# Nanobody contacts on a RimI-like acetylase

Binding a surface that mixes acidic side chains with small nonpolar patches is a problem of balance: covering the patches pays only if nearby polar groups find partners to replace their water. Here that surface, mostly helical, belonged to a ribosomal protein S18 acetylase RimI-like enzyme, and the binder was a 115-residue nanobody. All structures and binding effects below were computed; none were measured.

Target sequence: MEYVVIEPDAVSEPNLRADLLDTWIAATDAGGSVGFTAPAPVHLVAETLDLALDRVAAGKDLLGVLHNGERYVGMGMLVSSNSPLNPHWRTVLRVMVHPKYQGGGAGRILMDGLRRSAVELGLEQLMLTVRDGNSLEQFYGKLGYRVVGTHPRAVRVAEDDYRDELMLVTDLT

Starting nanobody: QVQLVESGGGLVQAGGSLRLSCAASGFTFSRFYMYWYRQAPGKEREWVAAIGRDSSIIEYADSVKGRFTISRDNAKNTVYLQMNSLKPEDTAVYYCYVYYGTGYWGQGTQVTVSA

In silico complex, binder last:
Amino acid sequence: MEYVVIEPDAVSEPNLRADLLDTWIAATDAGGSVGFTAPAPVHLVAETLDLALDRVAAGKDLLGVLHNGERYVGMGMLVSSNSPLNPHWRTVLRVMVHPKYQGGGAGRILMDGLRRSAVELGLEQLMLTVRDGNSLEQFYGKLGYRVVGTHPRAVRVAEDDYRDELMLVTDLT
Amino acid sequence: QVQLVESGGGLVQAGGSLRLSCAASGFTFSRFYMYWYRQAPGKEREWVAAIGRDSSIIEYADSVKGRFTISRDNAKNTVYLQMNSLKPEDTAVYYCYVYYGTGYWGQGTQVTVSA
């Protein structure tokens, strides 16, 4: 299991997009908090992925991926702001590992890689949000993230089913 | 060079059935999601169905759910659309589609459903 940064000029590689789309669909259908609810709306996930890859190709966002020697099996992004006041930090988004390839510390390998990439970019802080739930909060806590806020009722996962989101940050300096 | 070649279109009476095929070449077919779209005269091209790498990941537009079945045969590099209980509103050119670095379309196959 290897962490790899996808360079802007490599984003159009066809196997990359094919594997990342499959990963996002599978993570969604397994109940992951990855922007959609099961069953995954395949064509909408594809559209969202293409917009995300466009930002990577434009040099705006960094794409880190996991490769298992056969295929890409995980992704995460360091998403920049257009604000001139935020050059020192980025949001970690779209963190996922394909459910068939989870285990063996894949999530930790991905997040450690993203942290190293953030340091190489000269960033001073990373921010992410998690749906309120004790397993993800503990996971990121072990990686040095701390809760700095709660967005009550931030997501609606079903009619009359609202969840809070926790805002977590980690300092890189 | 990616090529997608649709076949199986034709004229059919309402309530009838047709099976479309799309032969694919120029890429590792089994690794890519495959799609069907259609375009009726005077309308925008609309998505119809999608199929993932294995046949357990399948999605349909609401207008065709329960009537259309997408399938694939990775050994033959072919994706299919079985269209049952056809309606005049299904009259369109049907296109096979894949995103392989950029979007690729087949030439399309005409389906005409008479009342």

Numbering is sequential along each chain and follows no antibody scheme. Each candidate was made by replacing binder residues in the reference, the best design up to that point.

## CDR2 and the target's 39–41 loop

The first candidate carried I58T, E59Q and G101S, which appeared in the model to improve binding. E59 had hydrogen-bonded to target H43 and the backbone of V42 and H43. Neutral Q59 bonded to the backbone of A40 and V42 instead, and binder Y35 came into contact with target V42. T58 made no lasting contact and S101 only grazed target P14, so position 59 was the likeliest contributor, though it was not isolated. This became the reference.

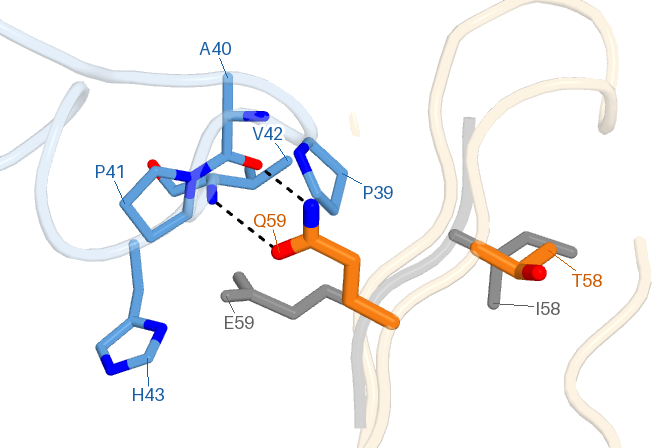
E59Q and I58T near target A40, V42 and H43, with old side chains gray, new ones orange and target residues blue. In every panel, a dashed line is a polar contact in that particular model; the description keeps to bonds found in a majority of the models.

## CDR1, CDR2 and the acidic helix

The set R31Y, Y33F and Y100D fell far below the reference in predicted binding. No reliable complex was modelled. In the reference, R31 formed a salt bridge with target D19, Y100 rested on target P14, and Y33 covered target L21, I25 and V42 while hydrogen-bonding to D22. Phenylalanine lacks the hydroxyl for that bond, but any of the replacements could have contributed.

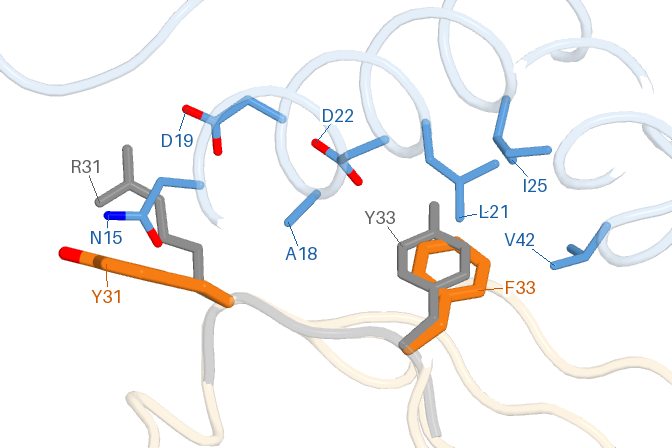
Y33F and R31Y, laid onto the reference pose, near target D19, D22 and I25.

Against the reference, the R31L, Y33G and Y100F candidate lost heavily on predicted affinity. Its placement was uncertain. Although F100 preserved a ring, glycine removed the whole side chain that had covered the target's nonpolar patch, and leucine could not pair with target D19.

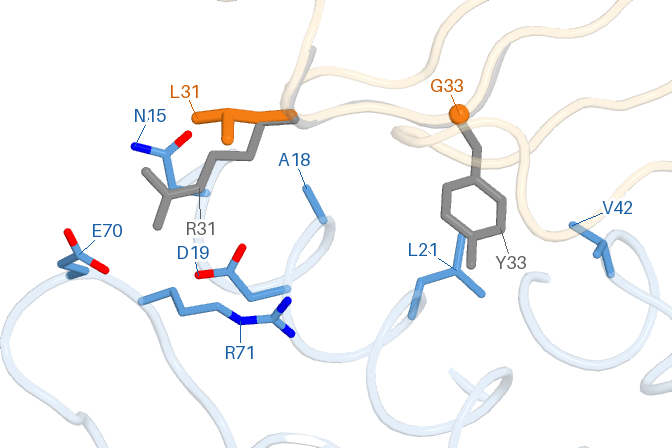
R31L and Y33G, laid onto the reference pose, near target D19, L21 and V42.

After R31Y and Y33K, the modelled interface was plausibly much less stable. Again no dependable pose emerged, this time with binder Y100 intact. Lysine might in principle pair with target D22, but its flexible, charged chain was probably a poor substitute for a ring against L21, I25 and V42.

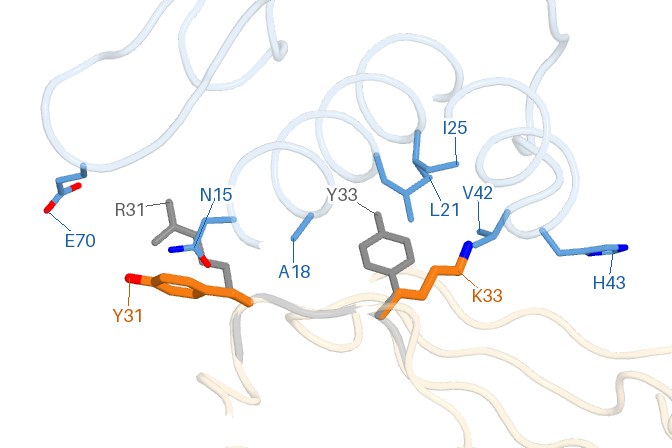
Y33K and R31Y, laid onto the reference pose, near target L21, I25 and V42.

In the model, R53Y alone left the binder far worse at binding. R53 had formed salt bridges with target D19 and D22 and hydrogen-bonded to the backbone of A18. The candidate could not be placed reliably, suggesting that pairing with these acids outweighed any repulsion from nearby target R71.

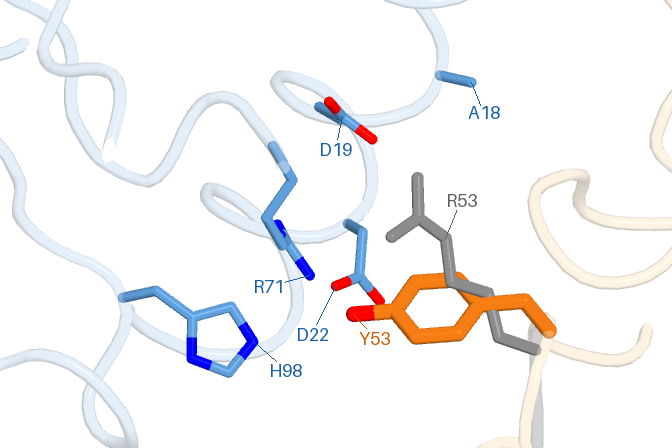
R53Y, laid onto the reference pose, near target D19, D22 and R71.

The combination R31I, Y33H and Y100G was predicted to underperform the reference by a wide margin. It yielded no trustworthy complex. Histidine offered a smaller, more polar ring to the target's nonpolar patch, while the other replacements removed the charge facing target D19 and the ring on P14.

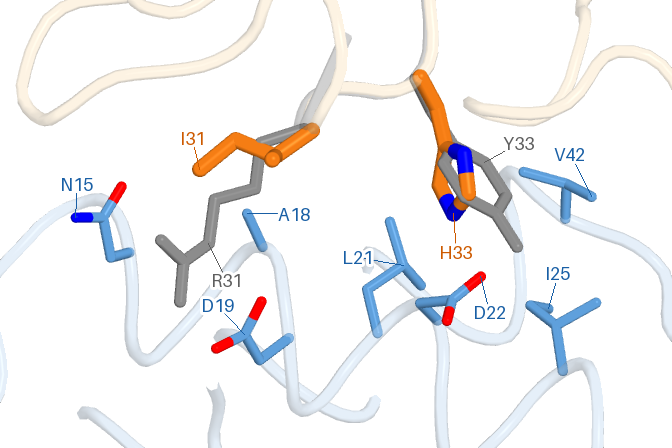
Y33H and R31I, laid onto the reference pose, near target D19, L21 and D22.

## The rim around target P14 and N15

The F32Q candidate lost to the reference on predicted affinity. F32 had nestled against target P14 and A18, which glutamine only brushed. A new hydrogen bond from binder T28 to target N15 did not compensate, implying that these small nonpolar residues were better matched by a broad hydrophobic face.

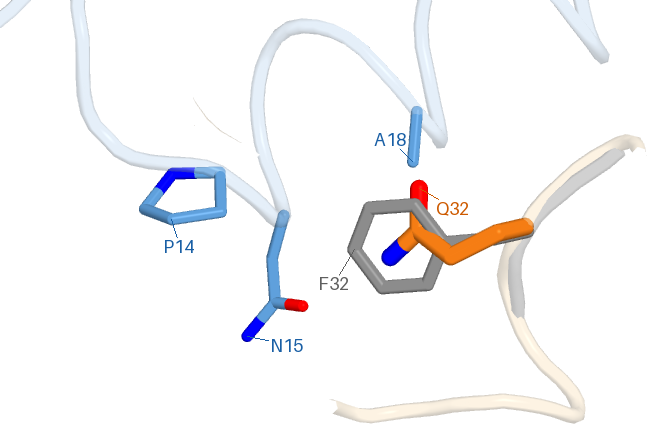
F32Q beside target P14, N15 and A18.

With Q59E, Y100S and S101K, the computed interface was plausibly less stable. K101 reached target P14, but S100 largely gave up the contact that tyrosine had made there. Meanwhile E59 traded the backbone bond to target A40 for one to H43, and binder Y35 lost contact with target V42. Either region could have accounted for the decline.

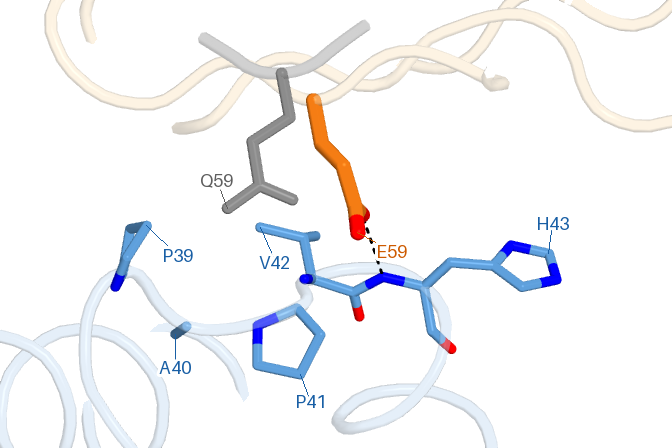
Q59E beside target A40, V42 and H43.

R31D with S101G appeared to weaken modelled binding sharply. The binding geometry was left unresolved. Since the starting design had tolerated G101, the aspartate was the stronger suspect: it put a negative charge where arginine had paired with target D19.

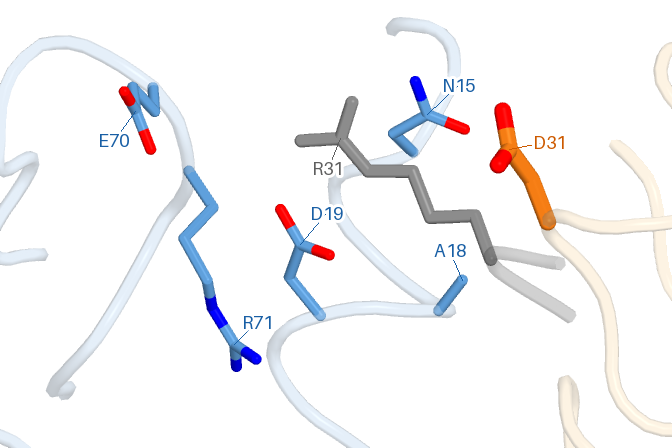
R31D near target N15, D19 and E70.

## The nonpolar patch and neighboring CDR3

The candidate with Y33W, Y35H and I57H trailed the reference badly in predicted binding. No convincing pose was found. All the original side chains had lain against target I25 or V42. Tryptophan may have crowded this patch and the histidines may have been too polar for it, but their effects could not be separated.

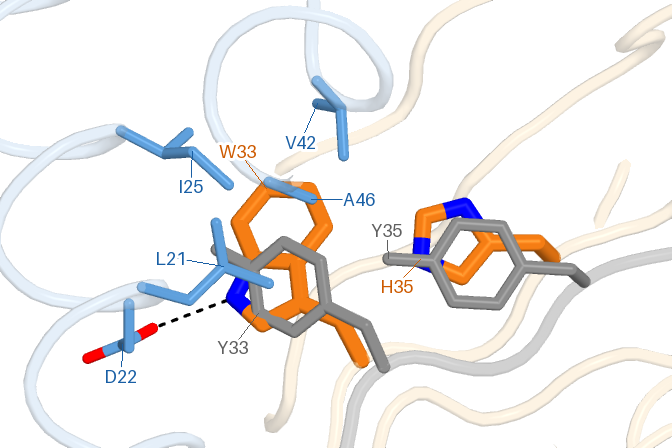
Y33W and Y35H near target L21, I25 and V42.

Against the reference, Y99Q won on predicted affinity. Both tyrosine and glutamine leaned against target R17. Elsewhere, binder A50 gained contact with target V42, while binder I57 lost contact with target I25. A smaller polar side chain may have suited the charged surroundings, although the contacts did not clearly explain the gain. Q99 was carried into the new reference.

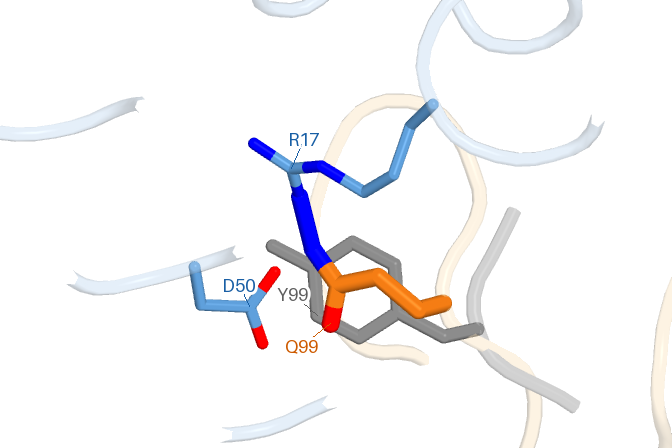
Y99Q beside target R17 and D50.

## Around target V42 and H43

After Q59E alone, the predicted interface was plausibly far less stable. Glutamate hydrogen-bonded to target H43 but gave up the backbone bond to A40, and binder Y35 again lost contact with target V42. Glutamine's amide can donate a hydrogen bond to a backbone carbonyl, which a carboxylate cannot. That difference, along with the cost of shielding a charge from water, probably favored glutamine.

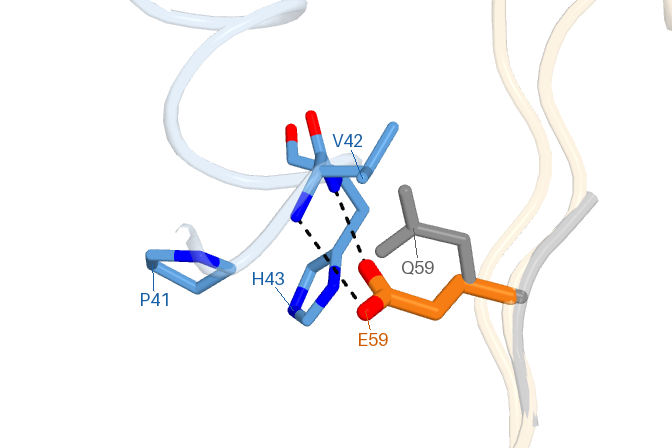
Q59E near target P41, V42 and H43, with the old binder laid onto the new pose.

In the model, R31I with Q99Y left binding weaker. I31 touched target N15 and A18 but lacked arginine's salt bridge to D19 and hydrogen bond to the E70 backbone. Y99 stayed against target R17, and binder I57 regained target I25. Undoing the earlier gain at position 99 might have been enough to explain the result.

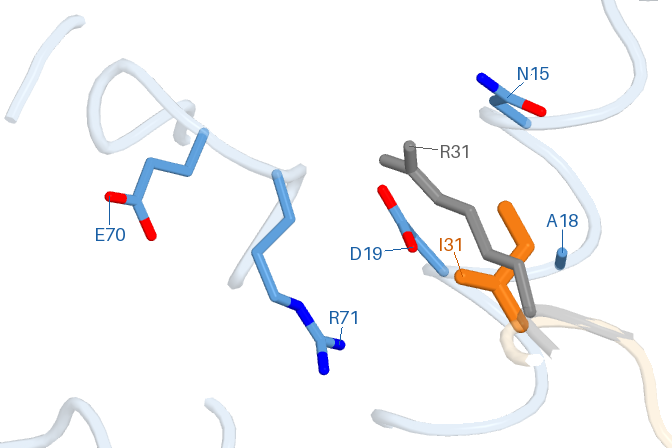
R31I near target N15, A18 and D19.

The pair R31N and Y35F was predicted to outperform the reference. N31 only skimmed target N15 and A18, so the salt bridge from this position was evidently dispensable. F35 kept tyrosine's contacts with target V42 and H43 without a hydroxyl to accommodate. Binder Q99 also gained hydrogen bonds to target D50 and the A46 backbone, perhaps through a small change in seating. Neither replacement was tested alone, and both entered the reference.

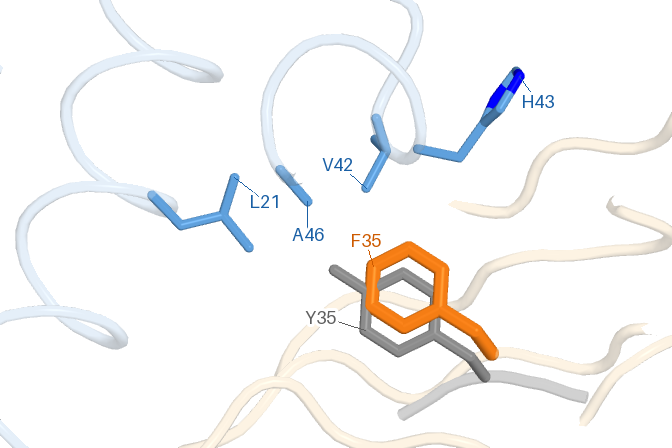
Y35F beside target V42, H43 and A46.

## CDR3 and the flanking aromatic contacts

The Q59E, Q99Y and Y100S candidate lost to the reference by a large margin in predicted affinity. Y99 lay against target R17 and D50 without glutamine's hydrogen bonds. S100 lost tyrosine's contact with target P14 and its backbone bond to R17, and E59 again lacked the bond to target A40. The outcome agreed with the earlier single replacements at 59 and 99.

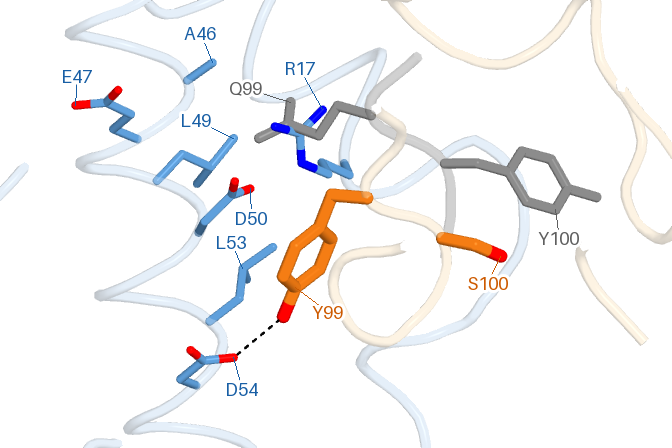
Q99Y and Y100S near target R17, A46 and D50.

Following F32L, R53Y and Y100S, the modelled interface was plausibly less stable. L32 lost target P14, Y53 merely grazed target D22 in place of the salt bridges, and S100 scarcely reached target R17. Binder F35 gained contact with target A46, but the contacts did not explain why the decline was milder than for R53Y alone in the earlier reference.

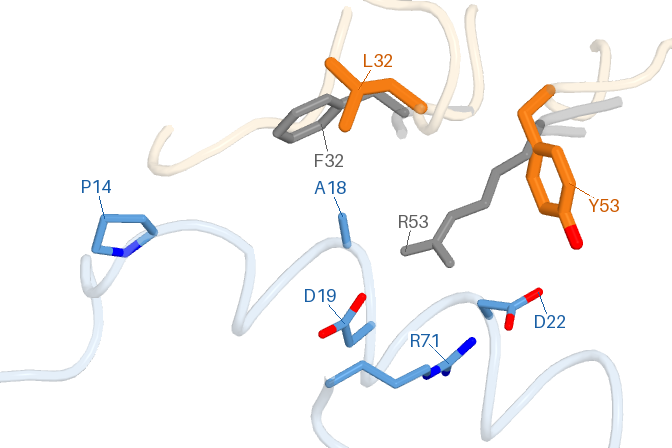
R53Y and F32L near target P14, A18, D19 and D22.

Together, F32V, F35H and Y100I appeared to leave predicted binding much weaker. V32 made no lasting contact, H35 kept target H43 but lost V42, and I100 kept its backbone bond to target R17 but lost P14. Binder R53 also lost its bond to the target A18 backbone. Leaving P14 uncovered and loosening the hold on V42 probably both mattered.

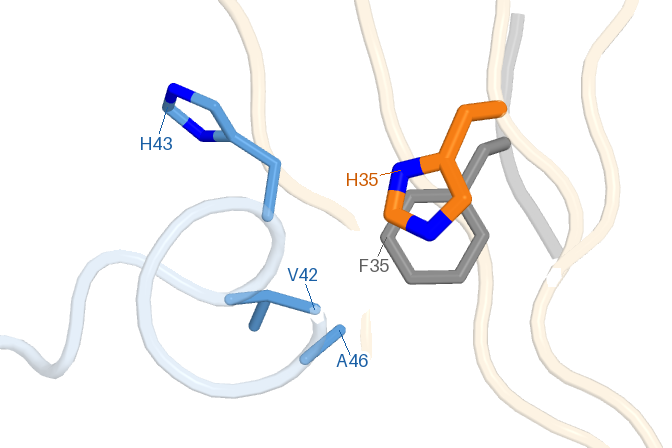
F35H beside target V42, H43 and A46.

## What the site favored

The best design was the reference containing R31N, Y35F, I58T, E59Q, Y99Q and G101S. It was predicted to bind far better than the start, with a confidently modelled interface.

Final nanobody: QVQLVESGGGLVQAGGSLRLSCAASGFTFSNFYMFWYRQAPGKEREWVAAIGRDSSITQYADSVKGRFTISRDNAKNTVYLQMNSLKPEDTAVYYCYVQYSTGYWGQGTQVTVSA

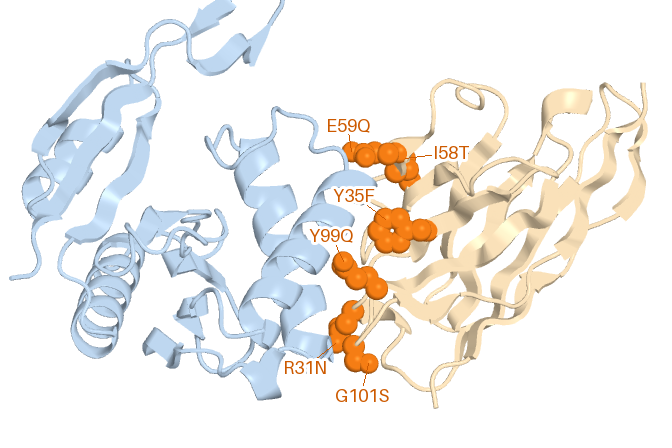
The final complex, with the target pale blue, the binder pale orange and side chains that differ from the start as orange spheres.

The predictions favored an aromatic core bordered by well-matched polar groups. Binder Y33 covered target L21, I25 and V42 and hydrogen-bonded to D22; every candidate replacing it fared badly, though each had other changes. Binder F35, W47 and A50 extended that cover around target V42 and H43, while F32 and Y100 supplied rings against target P14.

Among the polar positions, the predictions favored arginine at binder 53 for target D19 and D22, glutamine at 59 for the target A40 and V42 backbone, and glutamine at 99 for target A46 and D50. Position 31 did not need a positive charge and accepted asparagine. The changes to avoid, on these predictions, were glutamate at 59, tyrosine at 53 or 99, loss of the rings at 32, 33 and 100, and probably an acid at 31.